The target is the ribonuclease P protein component.

Target sequence: MLPKRHRLTRSQDFTRARRFGRSSGSTLIALYLLPVRSSDIRIGFSVSKKIGKATIRNRVKRRMREAVRCHLPKLKPGQDLVFIARPAAAQASYGDLAEAIAHLLRRRGALVERMERAPNA

Starting minibinder sequence: DEELTLDPFVVNGRRYLIFALVREVGDEIIFRYFVEDLETGRRVPYPSRRYPLDMEDGELSDALHDQAAIYKAQFVRRVTQ

A model of the two together, with the target as the first chain:
């Protein structure tokens, strides 16, 4: 589960990120990333109605949320992120969803860069 | 005018931000671009761009960010000369 402070819930914020955000996608998931001035990190999830019944859509959304949660400590501050599941996500394994999410985050530069640890100085 | 943050970046250890002010006028959407020095708050303006309001989201977003990348390159050249 994502902390409340990291949830992007307003429809206007979803629309803004989708309209003006940098996009990347796979057959399973689209990611829209829009930088913001604050240091906040807000994450929204949407599931295509074409995926199926509400039970299926809720399961896919929950899995995406869970897969993103492990990246929270490494997300750059000051971003709105919107993940949209495509119809193929309904039949994807959790591992496939998690791999797709990790790939999309890297491709958009959403994660802080890890250099070699600075020496003691 | 609504503000869109587009690209925070660093040149020679100094932090900058490309952003745009967005206005819808008639059947067009207008982006006014700026690069802001995040330490001083000073803003350098760049030429505006106009697009049809009914432009598809992916095309509009690509145009927006592609133009921001052009202005970033121009700014970086200017400050690294």
């Amino acid at each position: 589960m994502l902390p409340k402070r990291h949830r992007l819930t307003r429809s206007q914020d979803f629309t803004r990120a989708r309209r003006f955000g940098r996009s990347s996608g796979s057959t399973l998931i689209a990611l829209y990333l829009l930088p913001v001035r604050s240091s906040d990190i807000r994450i929204g999830f949407s599931v295509s109605k074409k995926i199926g019944k509400a039970t299926i859509r809720n399961r896919v959304k929950r899995r995406m949320r869970e897969a993103v949660r492990c990246h929270l400590p490494k997300l750059k501050p000051g971003q709105d992120l919107v993940f949209i599941a495509r119809p193929a996500a309904a039949q994807a394994s959790y591992g496939d969803l998690a791999e797709a999410i990790a790939h999309l985050l890297r491709r958009r530069g959403a994660l802080v860069e890890r250099m070699e640890r600075a020496p003691n100085a | 005018d609504e503000e869109l943050t587009l690209d925070p970046f660093v040149v020679n250890g100094r932090r900058y931000l490309i952003f745009a002010l967005v206005r819808e006028v008639g059947d067009e959407i207008i982006f006014r671009y700026f690069v802001e020095d995040l330490e001083t708050g000073r803003r350098v303006p760049y030429p505006s761009r106009r697009y049809p309001l009914d432009m598809e989201d992916g095309e509009l977003s690509d145009a927006l960010h592609d133009q921001a990348a052009i202005y970033k390159a121009q700014f970086v050249r200017r400050v690294t000369q």

All structures and changes in binding described here come from computation, not from measurement.

## Design 1: Thr5 and Phe31

The binder receives isoleucine in place of Thr5, which rests against the target's Pro35 and Val36, and methionine in place of Phe31, which touches target Phe20. Predicted affinity is lower than for the starting design, which remains the reference. Ile5 adds contact with target Arg37, but Met31 has no stable partner and binder Ile29 also leaves Phe20. Poorer coverage of that ring may explain the decline.

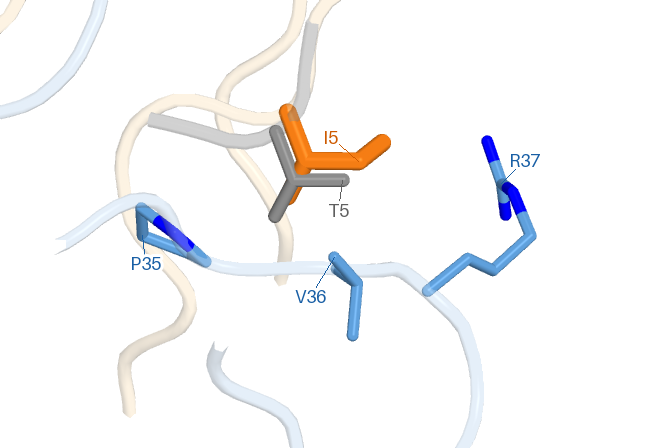
Isoleucine (orange) in place of Thr5 (gray), with target Pro35, Val36 and Arg37 (blue). These views use one predicted model apiece and draw its polar contacts as dashes; a bond that most other predictions lack is treated as absent in the text.

## Design 2: Phe19 and Leu64

Tyrosine goes in place of Phe19, which grazes target Arg37, and phenylalanine in place of Leu64, which lies against target Phe20. The pair lowers predicted affinity. Tyr19 remains marginal, while Phe64 loses Phe20 even as binder Leu60 gains it. A rigid ring may fit here less well than leucine.

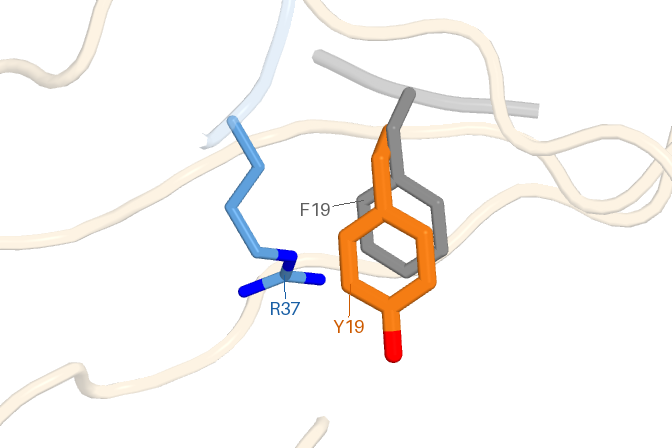
Tyrosine in place of Phe19, with target Arg37.

## Design 3: Glu36, Asp57 and Asp62

This design has tyrosine in place of Glu36, lysine in place of Asp57 and glutamine in place of Asp62. On the target, the original residues respectively form a salt bridge with Arg37, lean on Arg19 and brush Arg22. Predicted affinity is far lower. Tyr36 touches Arg37 without pairing charges, Lys57 hardly reaches Arg19, and binder Asp66 loses its bridge to Arg22. Removing three negative charges and adding a positive one probably suits this arginine-rich surface poorly.

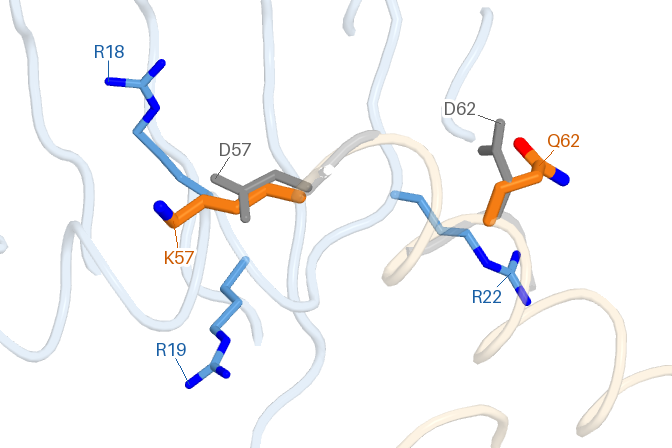
Lysine in place of Asp57 and glutamine in place of Asp62, with target Arg18, Arg19 and Arg22.

## Design 4: Leu17 and Leu60

Glutamate stands in place of Leu17, which contacts target Arg37, and glutamine in place of Leu60, which skims target Arg19 and Phe20. The result is much lower predicted affinity. Although Glu17 forms a salt bridge with Arg37, binder Pro8 and Asp57 lose their packing. A new charge pair may not repay the loss of two hydrophobic side chains, which could also support the binder's fold.

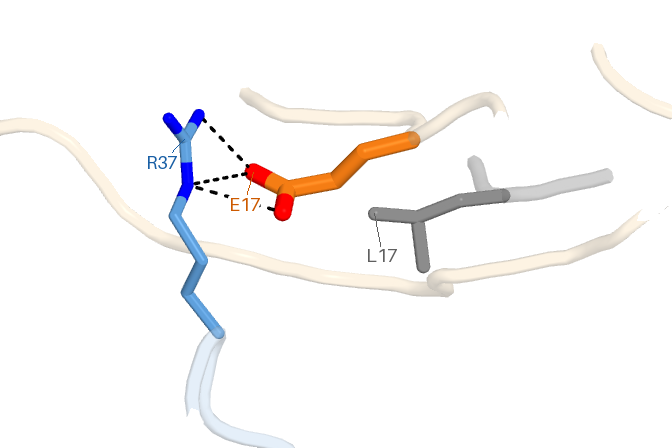
Glutamate in place of Leu17, with target Arg37.

## Design 5: Glu3 and Glu24

Binder Glu3 pairs with target Arg37 and hydrogen-bonds through its backbone to target Arg16, while Glu24 pairs with target Arg19. With lysine in place of Glu3 and methionine in place of Glu24, predicted affinity is far lower. No reliable bound arrangement emerges, so blaming the missing salt bridges is only an inference.

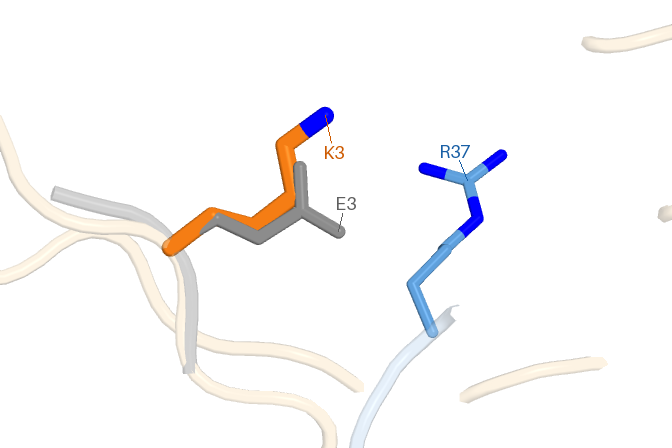
Lysine in place of Glu3, with target Arg37.

## Design 6: Thr5, Leu17 and Phe31

Isoleucine in place of Thr5 and glutamate in place of Leu17 return, joined by leucine in place of Phe31. Between them, the original residues cover target Pro35, Val36, Arg37 and Phe20. Predicted affinity comes out much lower, and the complex is too uncertain to reveal which mutation is responsible.

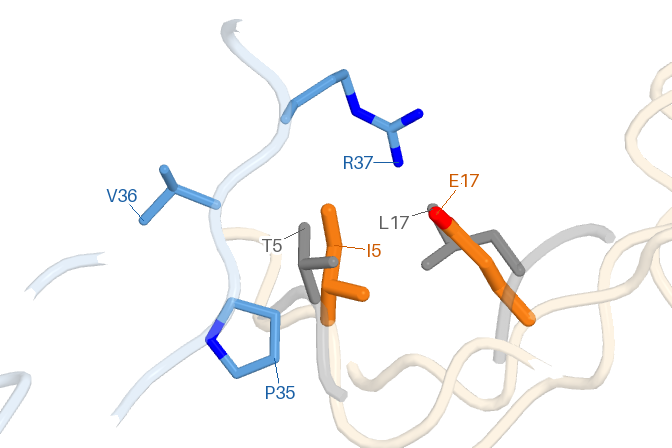
Isoleucine in place of Thr5 and glutamate in place of Leu17, with target Pro35, Val36 and Arg37.

## Design 7: Leu53, Asp57 and Ser61

The mutations are alanine in place of Leu53, asparagine in place of Asp57 and alanine in place of Ser61. Leu53 grazes target Arg19 and Asp57 rests on it, while Ser61 touches target Phe20 and hydrogen-bonds to the backbone of target Gly21. Predicted affinity is higher, making this the new reference.

The backbone of Ala53 now hydrogen-bonds to Arg19, and Asn57 reaches target Arg18 as well as Arg19. Ala61 keeps Phe20 but gives up serine's hydrogen bond, and binder Thr5 gains one to the backbone of target Arg37. Smaller side chains, along with alanine's preference for helices, may help the binder's helix settle, though no mutation can be credited alone.

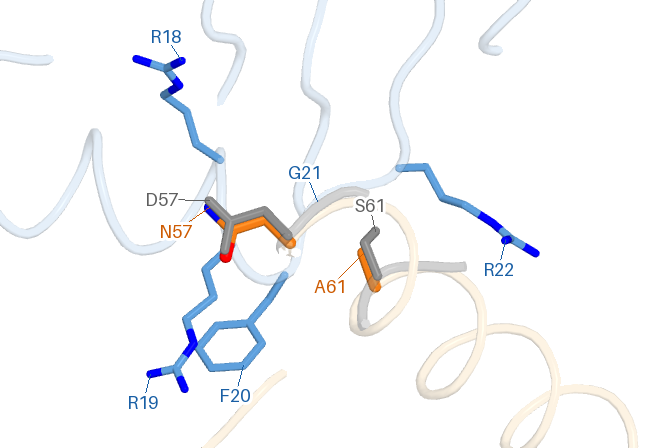
Alanine in place of Ser61 and asparagine in place of Asp57, with target Arg18 through Arg22.

## Design 8: Leu60 and Ala61

In the new reference, Leu60 lies against target Arg19 and Phe20, and Ala61 against Phe20. Methionine in place of Leu60, together with leucine in place of Ala61, gives far lower predicted affinity. The binder cannot be placed with confidence. Position 61 may lack room for anything much larger than serine, or position 60 may need leucine's branched shape.

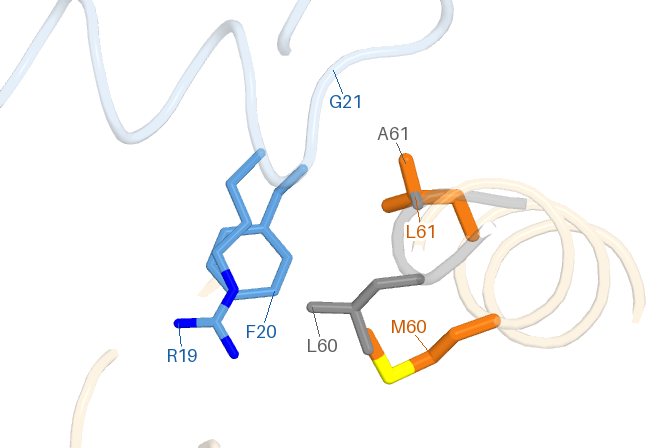
Leucine in place of Ala61 and methionine in place of Leu60, with target Arg19, Phe20 and Gly21.

## Design 9: Pro8 and Glu59

Arginine comes in place of Pro8 and proline in place of Glu59, neither of which consistently touches the target in the reference. This time predicted affinity is higher, and both mutations carry forward. Arg8 hydrogen-bonds to the target backbone at Val36, Arg37, Ser38 and Pro77. Its long side chain offers several donors to carbonyl oxygens, a plausible source of the gain. Pro59 makes no lasting contact but could act through the helix's shape.

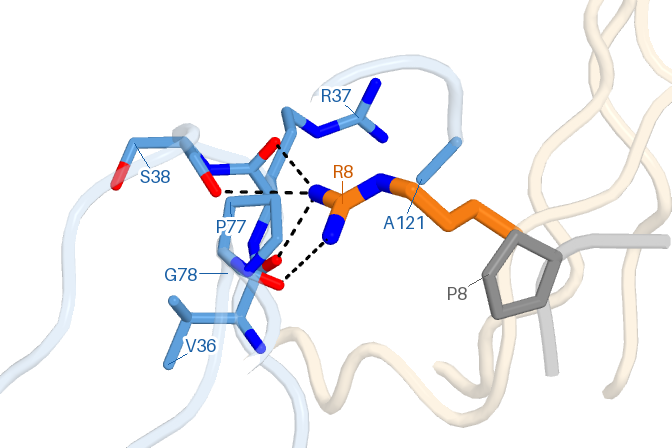
Arginine in place of Pro8, with target residues including Val36, Arg37, Ser38 and Pro77.

## Design 10: Phe19 and His65

Aspartate appears in place of both Phe19 and His65. Phe19 brushes target Arg37, while His65 rests on target Arg22 and hydrogen-bonds to the backbone of target Phe20. Predicted affinity is much lower. Each aspartate bridges to its neighbouring arginine, yet the histidine's hydrogen bond disappears, as does binder Glu24's bridge to target Arg19. New charge pairs apparently cannot make up for the disrupted contacts.

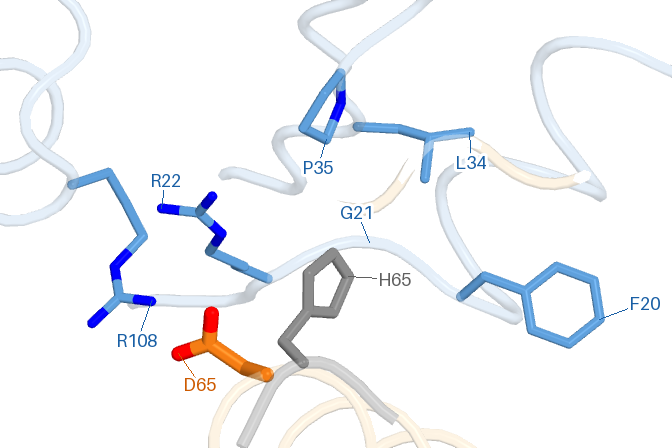
Aspartate in place of His65, with target residues including Phe20, Gly21 and Arg22.

## Design 11: Glu2 and Glu3

Here tyrosine is in place of Glu2, a salt-bridge partner of target Arg16, and valine in place of Glu3, which holds target Arg16 and Arg37. Predicted affinity is lower than the reference's. Tyr2 lies against Arg16 and target Phe20, but Val3 keeps neither of glutamate's interactions, a loss that probably outweighs the added packing.

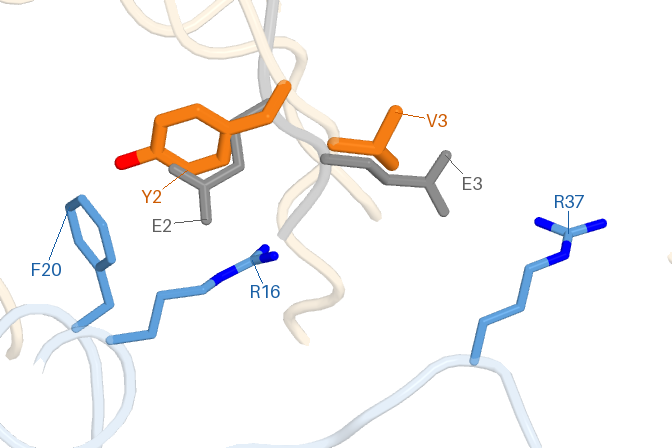
Tyrosine in place of Glu2 and valine in place of Glu3, with target Arg16, Phe20 and Arg37.

## Design 12: Arg15, Leu17 and Ala53

The binder takes leucine in place of Arg15, isoleucine in place of Leu17 and methionine in place of Ala53. Arg15 has no regular target partner, Leu17 touches target Arg37, and Ala53's backbone bonds to target Arg19. Predicted affinity is essentially unchanged, so the reference stays. Ile17 preserves the packing, while Met53 loses the hydrogen bond, suggesting that this bond is dispensable or offset by contacts gained elsewhere.

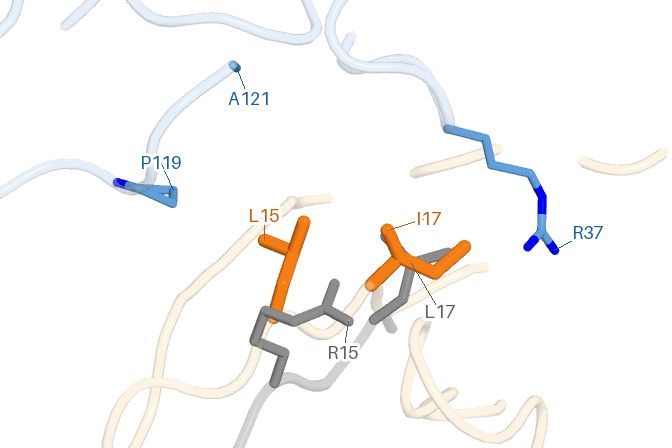
Isoleucine in place of Leu17 and leucine in place of Arg15, with target Arg37, Pro119 and Ala121.

## Design 13: Leu17 and Glu24

Glutamine goes in place of Leu17, which rests on target Arg37, and tyrosine in place of Glu24, which bridges to target Arg19. Predicted affinity holds about level, and neither mutation is kept. Gln17 scarcely reaches Arg37, but binder Tyr24, Asn57 and the Met55 backbone all hydrogen-bond to Arg19. These neutral partners may compensate for the salt bridge.

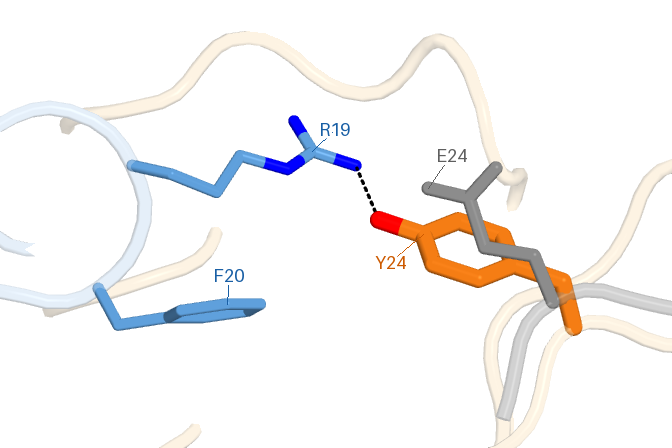
Tyrosine in place of Glu24, with target Arg19 and Phe20.

## Design 14: Glu3 and Arg15

Lysine stands in place of both Glu3, the partner of target Arg16 and Arg37, and Arg15, which has no stable target contact. The design has lower predicted affinity. Lys3 puts a positive charge beside Arg37, and Lys15 stays uninvolved. Turning attraction into repulsion is the likely cause, consistent with the earlier losses when Glu3 is replaced.

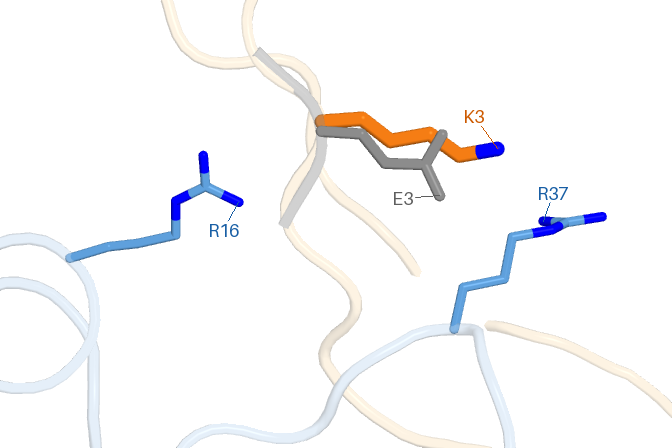
Lysine in place of Glu3, with target Arg16 and Arg37.

## Design 15: Glu2 and Leu6

Asparagine comes in place of Glu2, which bridges to target Arg16, and serine in place of Leu6, which grazes target Pro35. Predicted affinity is higher, and this design becomes the reference. Asn2 loses the bridge, Ser6 remains peripheral, and binder Ala61 gains contact with target Gly21. These contacts do not readily explain the gain.

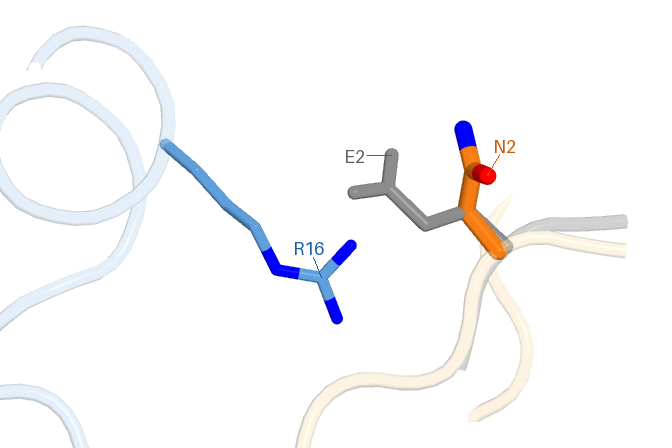
Asparagine in place of Glu2, with target Arg16.

## Design 16: Glu36 and Leu60

Binder Glu36 pairs with target Arg37, and Leu60 lies against target Arg19 and Phe20. Lysine in place of Glu36 and tyrosine in place of Leu60 leave predicted affinity far lower. There is no trustworthy bound structure to inspect, but repulsion near Arg37 and crowding near Phe20 are both plausible.

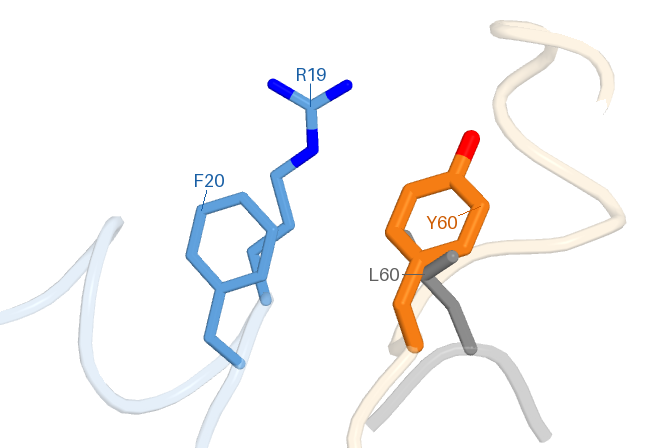
Tyrosine in place of Leu60, with target Arg19 and Phe20.

## What the predictions favor

Design 15 is the best overall, with a confidently modelled interface and far higher predicted affinity than the start. It accumulates Asn2, Ser6, Arg8, Ala53, Asn57, Pro59 and Ala61.

Final sequence: DNELTSDRFVVNGRRYLIFALVREVGDEIIFRYFVEDLETGRRVPYPSRRYPADMENGPLADALHDQAAIYKAQFVRRVTQ

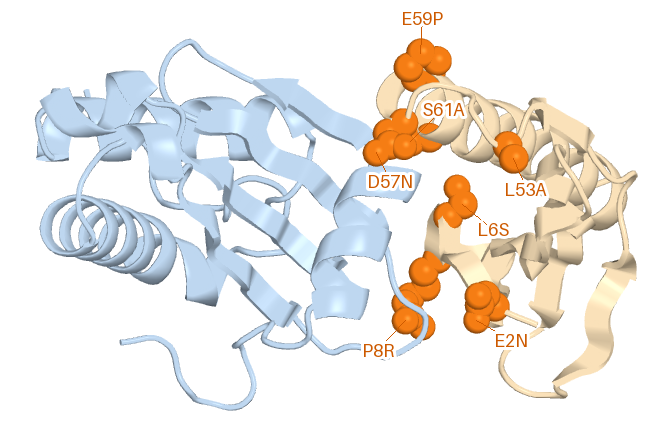
The final complex, with the target pale blue, the binder pale orange and the side chains that differ from the start as orange spheres.

The predictions favor a close hydrophobic fit around target Phe20, supplied by binder Leu4, Val22, Ile29, Phe31, Leu60, Ala61 and Leu64. Because mutations come in groups, individual preferences are inferences, but they point to an aromatic ring at 31, leucines at 60 and 64, a small residue at 61 and a hydrogen-bonding histidine at 65.

They also favor acidic partners for the target's arginines, especially binder Glu3 and Glu36 for Arg37, along with Asp62 and Asp66 for Arg22. Binder position 24 appears to accept either glutamate or a hydrogen-bonding tyrosine facing target Arg19, and position 17 tolerates several uncharged side chains. Binder Thr5 and Arg8 hydrogen-bond to the target's backbone at Arg37, so a positive residue can suit a position where it reaches backbone oxygens.

The changes to avoid, on these predictions, are lysines facing target arginines at binder positions 3, 36 and 57, extra bulk at 60, 61 and 64, and new salt bridges bought at the expense of existing packing or hydrogen bonds.